# Shaping a nanobody against a Paenibacillus ASCH domain

The target is an ASCH domain-containing protein from Paenibacillus, and the sequence used may be just one domain of it. The site spans a loop, a strand and an acidic helix, with several hydrophobic side chains among the polar ones. All structures and binding effects here are computed: plausible, but never measured.

Target sequence: MKIGDKVYLKAVGNMARGRKELLIKESEITKIGRKYFEVGGGSKPIKFFIENLKQENGGYAANWELYNSKQEIFDEEEFKQLLRDIRSKFNTYGVVNLTLEQLKRISEIINE

Starting nanobody: EVQLVESGGGLVQAGGSLRLSCVASGILSPRQTYAWYRQPPGNERDWVATIKRGRTVDADSVKGRFTVSRDNAKNTLYLQMNSLEPEDTATYYCWDNNRKIWGQGTLVTVSS

Folding the sequences together gives this model.
């Protein structure tokens, strides 16, 4: 990790609330301290803990999550969407919305 | 419920190399932050390295010698330790920062 490294910020928590689309900001590392690093310049840089890579937000919940690429963000969103879709097949008013053949394939994959 | 199991510790001569493994009982998540800590005999647990997604950070004491990585297919975190010194003698712990779960630890002894 060095000053000038490109990073991608995804809005989370309050910053993301009410938004229909992902809010993604391209930025860079501008300062590296002993316990923290900063992203972005100007009057309001965003601070992150070096040890756990979470935003330091004055004791409040984080507004931003840090990523190395847009693709990492998209992969995470796809993972979450697939998980939601799969879970929905097992819990539709007590009816499992899968065929026996689909269940056999799922069982083989999970038990490899 | 979720468990972390470290392995790969042992006795090694100074200048040698060792790779530690941490196998999680659950799937390693791209969103989760994982870390390695170490506890020298009679001392406090010290941070060694952290991985979140593809970004890694490490403590100054191990910079250039230790590399943290993950293999999602094997559900495993690794710590590659090179150029080992007697001061690296410690019990090494894997840490799931999101769930606040420690592994049992694996002892590394570096002889002079």
């Amino acid at each position: 990790m060095k000053i000038g490294d490109k990073v991608y910020l995804k809005a989370v928590g309050n910053m993301a609330r009410g938004r229909k689309e992902l809010l993604i900001k391209e930025s860079e590392i501008t300062k590296i301290g002993r316990k923290y690093f900063e992203v972005g310049g100007g009057s309001k840089p965003i601070k992150f803990f070096i040890e756990n890579l979470k935003q330091e937000n004055g004791g409040y919940a984080a507004n931003w999550e840090l990523y190395n690429s847009k693709q990492e963000i998209f992969d995470e969103e796809e993972f979450k969407q697939l998980l939601r879709d799969i879970r929905s097949k097992f819990n539709t008013y007590g009816v499992v919305n899968l065929t026996l053949e689909q269940l056999k394939r799922i069982s083989e994959i999970i038990n490899e | 419920e979720v468990q972390l199991v470290e392995s790969g510790g042992g006795l090694v001569q100074a200048g040698g190399s060792l790779r530690l493994s941490c196998v999680a009982s659950g799937i390693l998540s791209p969103r989760q932050t994982y870390a390695w800590y170490r506890q020298p005999p009679g001392n406090e647990r010290d941070w060694v390295a952290t991985i979140k997604r593809g970004r890694t950070v490490d403590a100054d004491s191990v910079k250039g010698r230790f590399t943290v990585s993950r293999d999602n297919a094997k559900n495993t975190l690794y710590l590659q330790m090179n150029s080992l010194e007697p001061e690296d003698t410690a019990t090494y712990y894997c840490w799931d920062n999101n769930r606040k779960i420690w592994g049992q630890g694996t002892l590394v002894t570096v002889s002079s």

Numbering runs sequentially along each chain, without an antibody scheme. At the start, nanobody CDR2 makes most of the contacts, joined by CDR1 and by framework residues Tyr37 and Trp47, which both meet target Glu51. Every replacement is in the nanobody, and each mutant is compared with the parent, the best design so far.

## Serine in place of Gly54

Gly54, in CDR2, hydrogen-bonds through its backbone to target Asn68. With serine here, predicted binding is improved, and the mutant becomes the parent. Ser54 bonds to both Asn68 and Glu72 of the target, so a small hydroxyl group seems well matched to this polar spot.

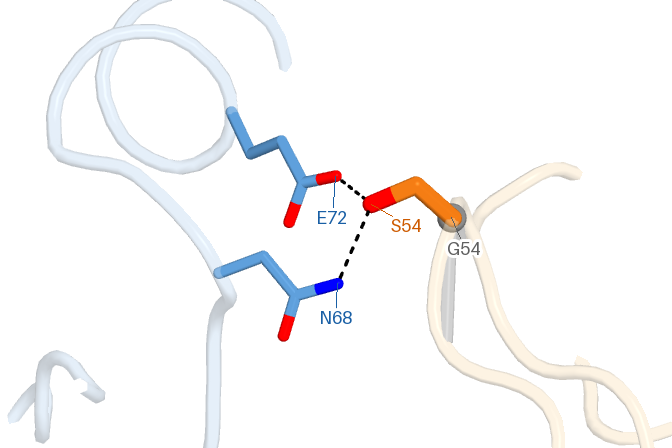
Serine in place of Gly54 near target Asn68 and Glu72, with the old residue gray, the new one orange and the target blue. Here and below, any dashes link polar atoms that lie close in one sampled model; the text counts only contacts that most of the models share.

## Leucine in place of Arg55

Arg55, next along CDR2, lies against target Leu53 and Asn68 and hydrogen-bonds to the latter. The calculation favors leucine, which is carried forward. The hydrogen bond goes, but Leu55 keeps both neighbors and adds target Met1 and Leu66. This largely hydrophobic patch probably suits a nonpolar side chain better than a charged one.

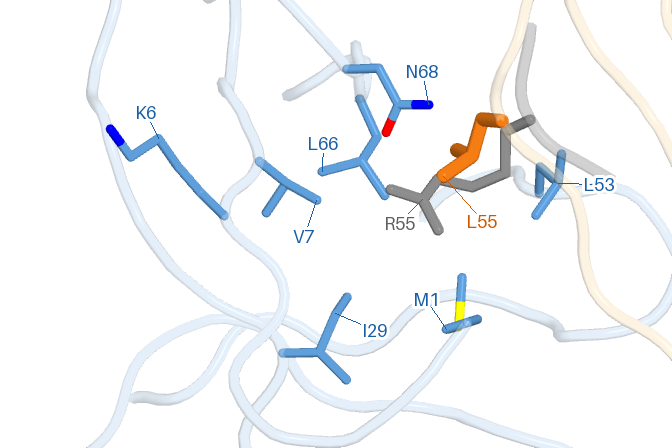
Leucine in place of Arg55, with target Met1, Leu53, Leu66 and Asn68.

## Isoleucine in place of Val57

Val57 of CDR2 rests on target Met1, Ile50 and Leu53. Isoleucine leaves predicted binding essentially unchanged, so valine stays. Ile57 trades target Leu53 for Phe37, apparently an even exchange of hydrophobic contacts.

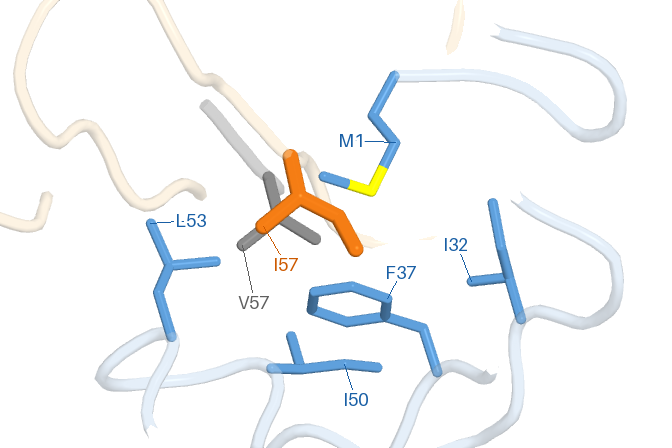
Isoleucine in place of Val57, with target Met1, Phe37, Ile50 and Leu53.

## Histidine in place of Thr50

Thr50 of CDR2 touches target Glu51 and Leu53 and hydrogen-bonds to the Glu51 backbone. With histidine, the modelled interface deteriorates. His50 bonds to the backbone of both target Ile50 and Glu51, but nanobody Tyr37 and Trp47 lose their hold on Glu51. The larger ring may crowd out these framework contacts.

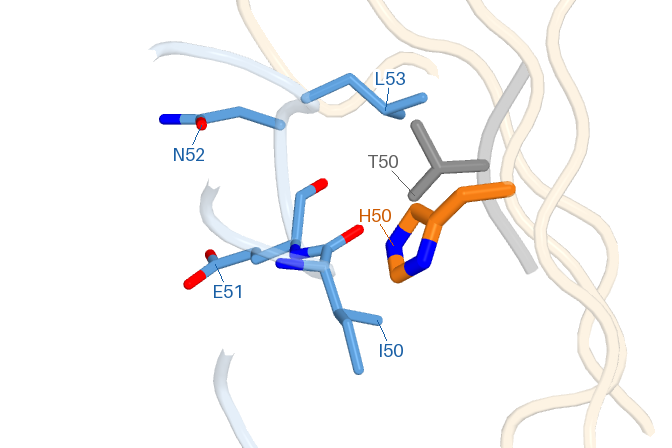
Histidine in place of Thr50, beside target Ile50, Glu51, Asn52 and Leu53.

## Glutamines in place of Thr33 and Lys52, lysine in place of Arg53, valine in place of Leu55

Thr33 of CDR1 meets target Asn52, and Lys52 of CDR2 grazes target Leu53. Arg53 touches target Tyr67 and Glu72 and forms a salt bridge with Glu76, while Leu55 covers the hydrophobic patch. This mutant is strongly disfavored by the calculation. It yields no reliable binding geometry, so the loss cannot be traced to any one replacement.

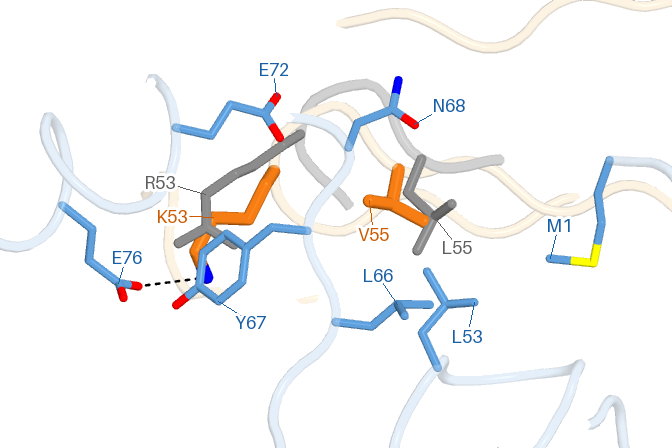
Valine in place of Leu55 and lysine in place of Arg53, with target Leu53, Leu66, Tyr67 and Glu76.

## Lysine in place of Arg53

Here only Arg53 changes, the residue that reaches target Tyr67, Glu72 and Glu76. Predicted binding is reduced. Lys53 keeps the positive charge but touches only target Glu72, suggesting that charge alone does not make one side chain a substitute for another.

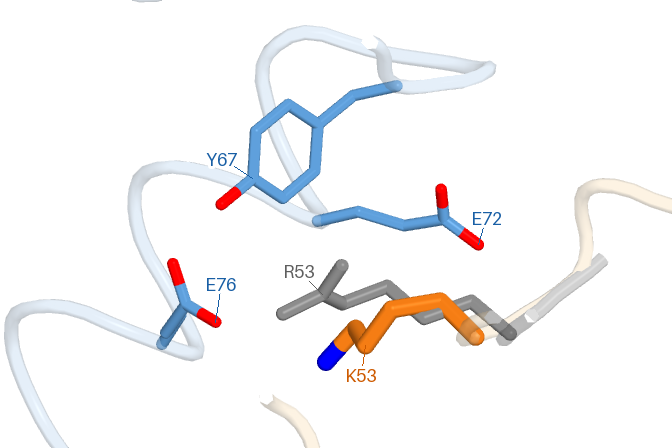
Lysine in place of Arg53, with target Tyr67, Glu72 and Glu76.

## Glycine in place of Arg53

Glycine removes the side chain that meets those same target residues. Predicted binding is about the same, and the parent stands. Gly53 only brushes target Glu72, but nanobody Lys52 gains a hydrogen bond to the backbone of target Leu66. The salt bridge thus appears dispensable, and its loss cannot by itself explain the lysine result. Glycine may permit a compensating loop adjustment that lysine does not.

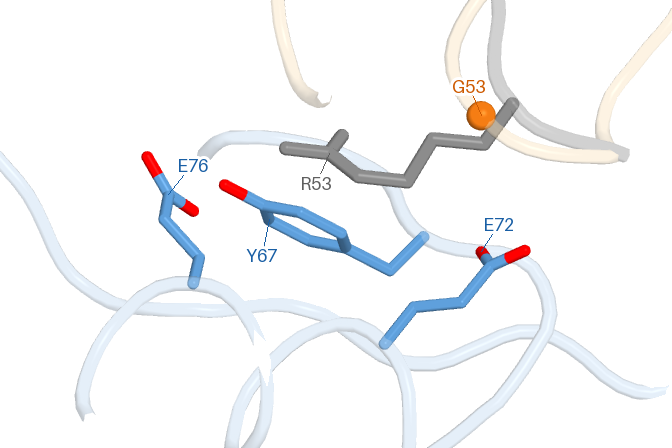
Glycine in place of Arg53, with target Tyr67, Glu72 and Glu76.

## Glycine in place of Arg31

Arg31, in CDR1, leans on Glu76 and Phe79 of the target helix. The calculation has no clear preference, so arginine remains. Gly31 makes little contact, while nanobody Arg53 gains a salt bridge with target Glu65, which may offset the loss.

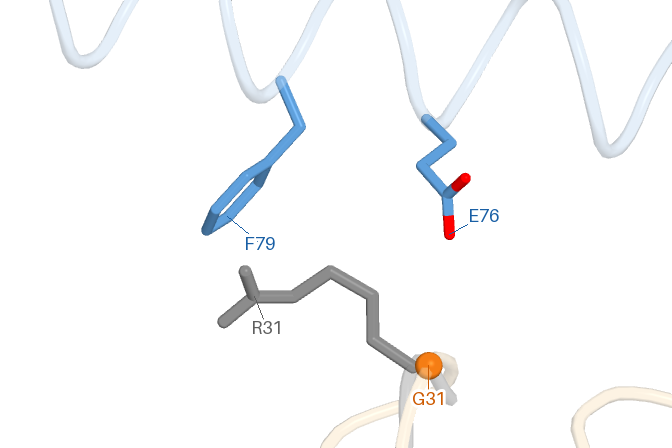
Glycine in place of Arg31, with target Glu76 and Phe79.

## Aspartate in place of Arg31, valine in place of Thr50, phenylalanine in place of Ile51, tryptophan in place of Leu55

Arg31 meets the target helix, Thr50 bonds to the target Glu51 backbone, Ile51 of CDR2 skims target Leu53, and Leu55 sits on the hydrophobic patch. Predicted binding is greatly reduced, and no dependable complex emerges. An acid facing target Glu76, a missing hydroxyl and added bulk are all possible causes, but this mutant cannot separate them.

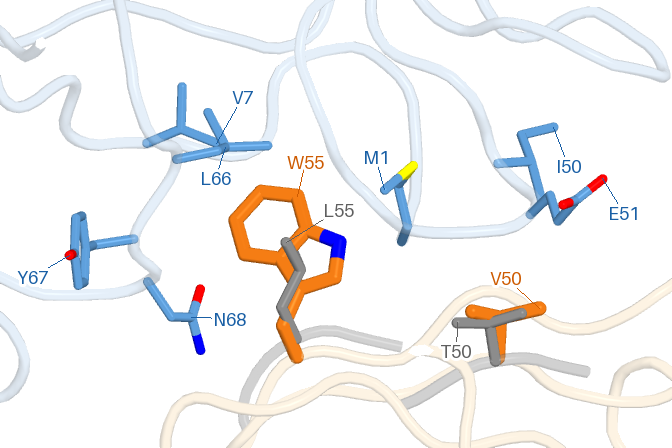
Tryptophan in place of Leu55 and valine in place of Thr50, with target Met1, Glu51, Leu66 and Asn68.

## Tyrosine in place of Leu55

Leu55 contacts target Met1, Leu53, Leu66 and Asn68. With tyrosine, the modelled interface deteriorates sharply. Tyr55 keeps all these neighbors and adds target Val7, so the contacts do not explain the drop. A rigid ring with a polar tip may simply fit the patch less well than leucine.

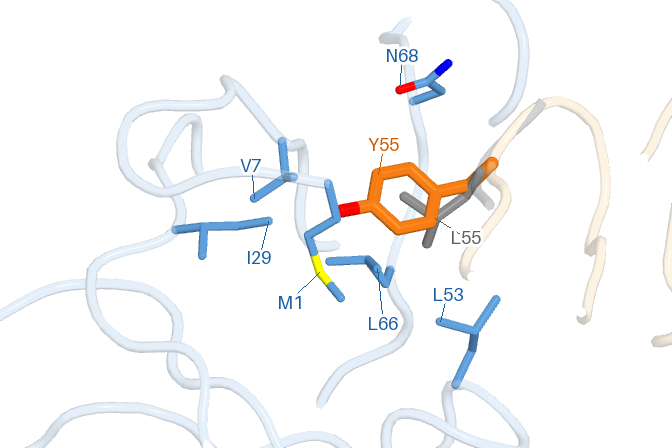
Tyrosine in place of Leu55, with target Met1, Val7, Leu53, Leu66 and Asn68.

## Leucine in place of Ile51, lysines in place of Arg53 and Val57, isoleucine in place of Leu55

Ile51 is marginal to the interface, Arg53 pairs with target Glu76, and Leu55 and Val57 share target Met1 and Leu53. The calculation disfavors the combination. Lys53 forms salt bridges with target Glu65 and Glu76, but Ile55 loses target Met1 and Lys57 loses target Leu53. Poorer hydrophobic coverage may contribute, though Lys53 is also disfavored on its own.

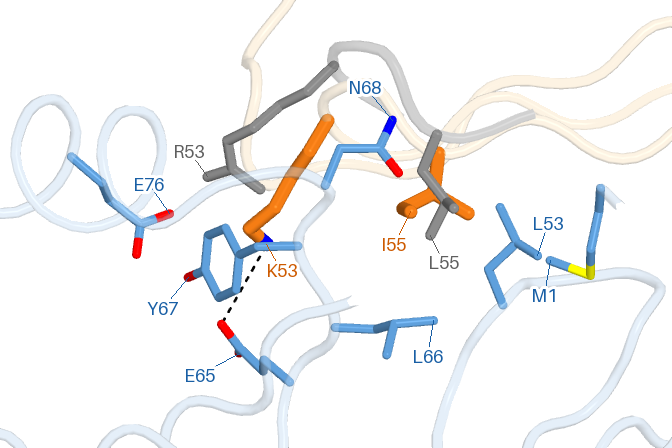
Isoleucine in place of Leu55 and lysine in place of Arg53, with target Leu53, Glu65, Leu66 and Glu76.

## Phenylalanine in place of Pro30, glycines in place of Arg31 and Arg53, aspartate in place of Asn98

Pro30 of CDR1 and Asn98 of CDR3 have no lasting target contact, while both arginines reach target Glu76. Predicted binding is improved, and this mutant becomes the parent.

Phe30 lies against target Glu72 and Asp75, and the backbones of Phe30 and Gly31 bond to target Glu76. Asp98 forms a salt bridge with target Lys54. Elsewhere, nanobody Ile27 reaches target Phe79 and Lys52 bonds to the target Leu66 backbone. Each glycine is neutral alone, so the gain may come from Phe30, Asp98 or the replacements acting together.

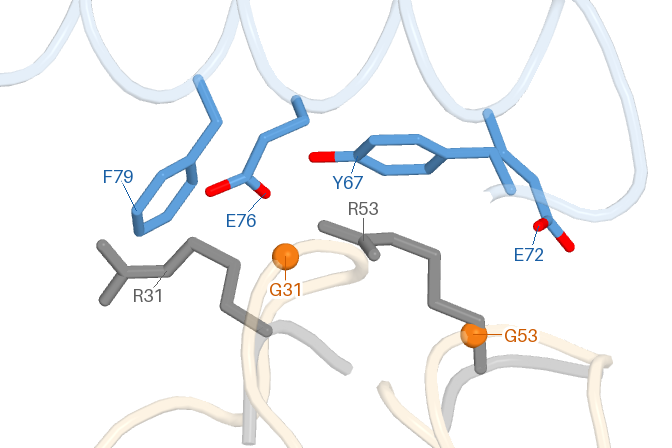
Glycines in place of Arg31 and Arg53, with target Tyr67, Glu72, Glu76 and Phe79.

## Isoleucine in place of Ser54

Ser54 hydrogen-bonds to target Asn68 and Glu72. Isoleucine is strongly disfavored by the calculation. Only the backbone bond to Glu72 survives, and nanobody Phe30 loses its contacts with target Glu72 and Glu76. A bulky nonpolar group cannot supply the hydroxyl's bonds and probably disturbs the neighboring loop.

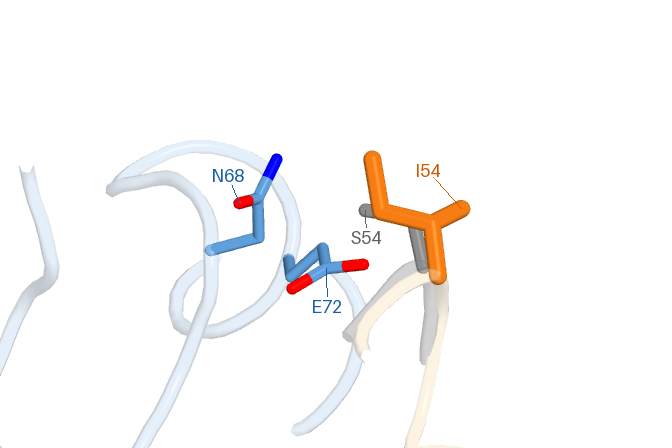
Isoleucine in place of Ser54, with target Asn68 and Glu72.

## Tyrosine in place of Ser29, histidines in place of Thr33 and Ser54, tryptophan in place of Asp98

Ser29 of CDR1 bonds to target Glu76, Thr33 touches target Asn52, Ser54 bonds to target Asn68 and Glu72, and Asp98 pairs with target Lys54. The modelled interface deteriorates. Tyr29 adds target Phe79 and His33 bonds to the target Asn52 backbone, but His54 lacks serine's side-chain bonds and Trp98 has no stable partner. Nanobody Phe30 loses the same contacts as with Ile54, which hints at position 54 without isolating it.

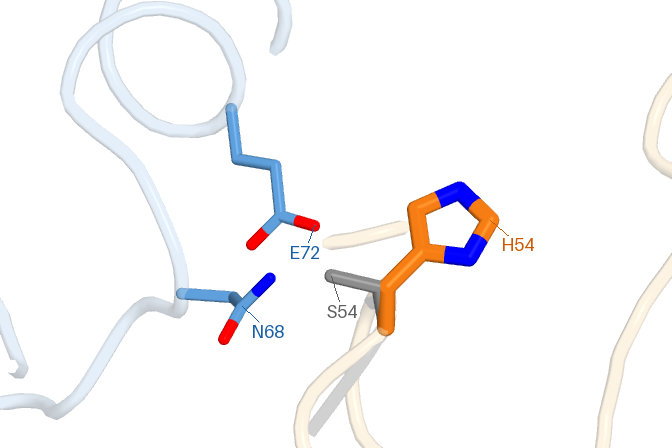
Histidine in place of Ser54, with target Asn68 and Glu72.

## Leucine in place of Tyr34

Tyr34, in CDR1, makes no persistent contact with the target. Predicted binding is unchanged, and tyrosine is kept. Leu34 also stays out of the interface, which probably explains the indifference.

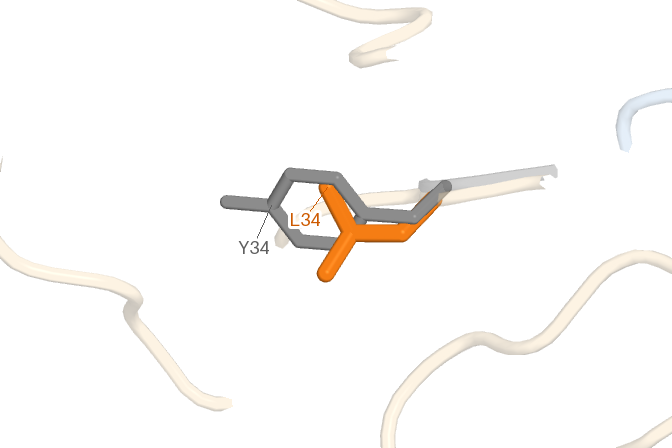
Leucine in place of Tyr34, with no target residue near enough to draw.

## Asparagine in place of Arg99

Arg99, in CDR3, has no regular partner on the target. The calculation rates mutant and parent about equally, and the parent stays. Asn99 finds no partner either, and nanobody Phe30 slips off target Glu72 at no evident cost.

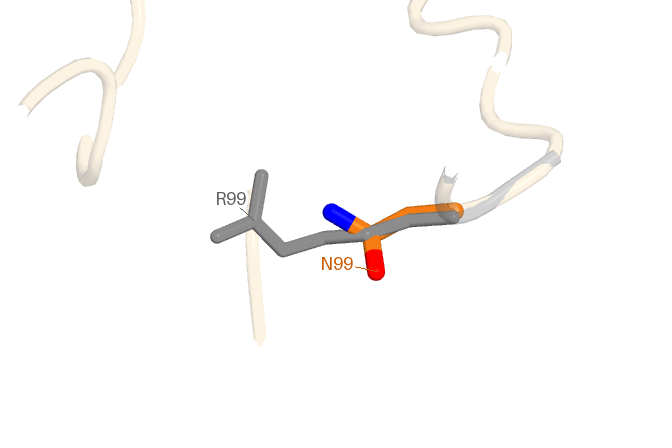
Asparagine in place of Arg99, with no target residue in close range.

## Arginine in place of Thr56

Thr56 of CDR2 only grazes target Met1. The modelled interface holds steady, and threonine is retained. Arg56 makes the same faint contact, so its charge seems to have nothing to engage.

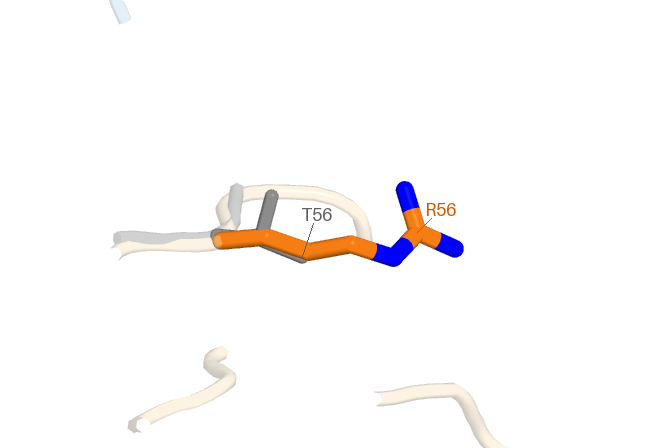
Arginine in place of Thr56, with no target residue close enough to show.

## Valine in place of Phe30

Phe30 rests on target Glu72 and Asp75, with a backbone bond to Glu76. Predicted binding is about level, so phenylalanine stays. Val30 touches target Glu72 and Glu76 without that bond, suggesting that neither the bond nor an aromatic ring is essential here.

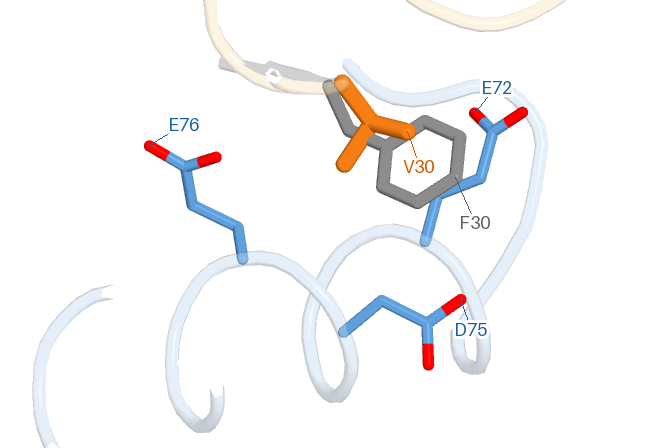
Valine in place of Phe30, with target Glu72, Asp75 and Glu76.

## Tyrosine in place of Thr50

Thr50 now touches target Glu51, Asn52 and Leu53 and still bonds to the Glu51 backbone. With tyrosine, predicted binding is greatly reduced. Tyr50 preserves these contacts, but nanobody Tyr37 no longer lies against target Glu51. As with histidine, crowding is a plausible cause, although the contacts hardly account for so large a loss.

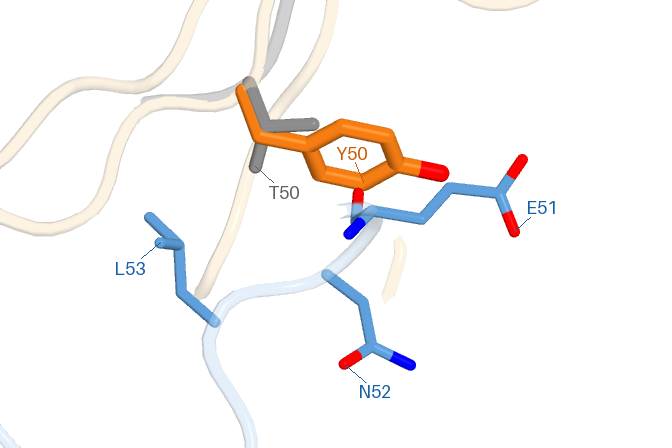
Tyrosine in place of Thr50, with target Glu51, Asn52 and Leu53.

## The resulting design

The best design carries Phe30, Gly31, Gly53, Ser54, Leu55 and Asp98. Its predicted binding is greatly improved over the start, and the modelled interface is of moderate confidence.

Final nanobody: EVQLVESGGGLVQAGGSLRLSCVASGILSFGQTYAWYRQPPGNERDWVATIKGSLTVDADSVKGRFTVSRDNAKNTLYLQMNSLEPEDTATYYCWDNDRKIWGQGTLVTVSS

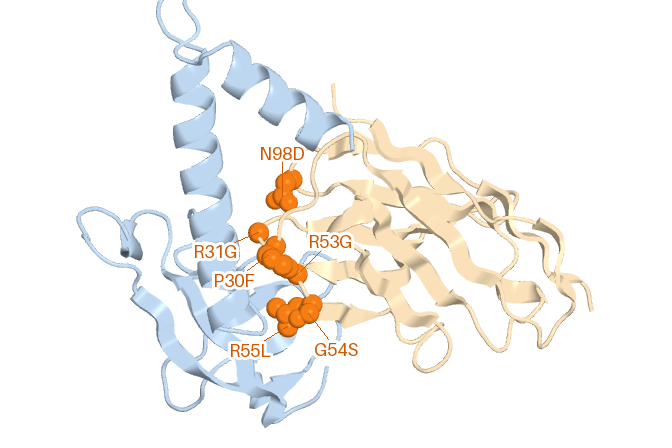
The final complex, with the target pale blue, the nanobody pale orange and the changed side chains as orange spheres.

## What this target asks of a binder

The predictions favor compact, well-matched side chains in CDR2. Position 54 calls for a small hydrogen-bonding residue, serine, toward target Asn68 and Glu72. Position 55 prefers leucine near target Leu66, and position 57 accepts valine or isoleucine against target Met1 and Ile50. Threonine at 50 appears to leave room for nanobody Tyr37 and Trp47 to hold target Glu51.

Along the acidic target helix, the models do not require arginine at nanobody positions 31 or 53. They favor a combination of glycines there, a nonpolar residue at 30 and aspartate at 98 facing target Lys54, with the individual shares unresolved. The replacements tried at 34, 56 and 99 make little difference.

The calculations argue against large rings at 50, lysine at 53, a bulky nonpolar group at 54, and arginine or tyrosine at 55. At this site, fit seems to matter more than added contacts or complementary charge alone.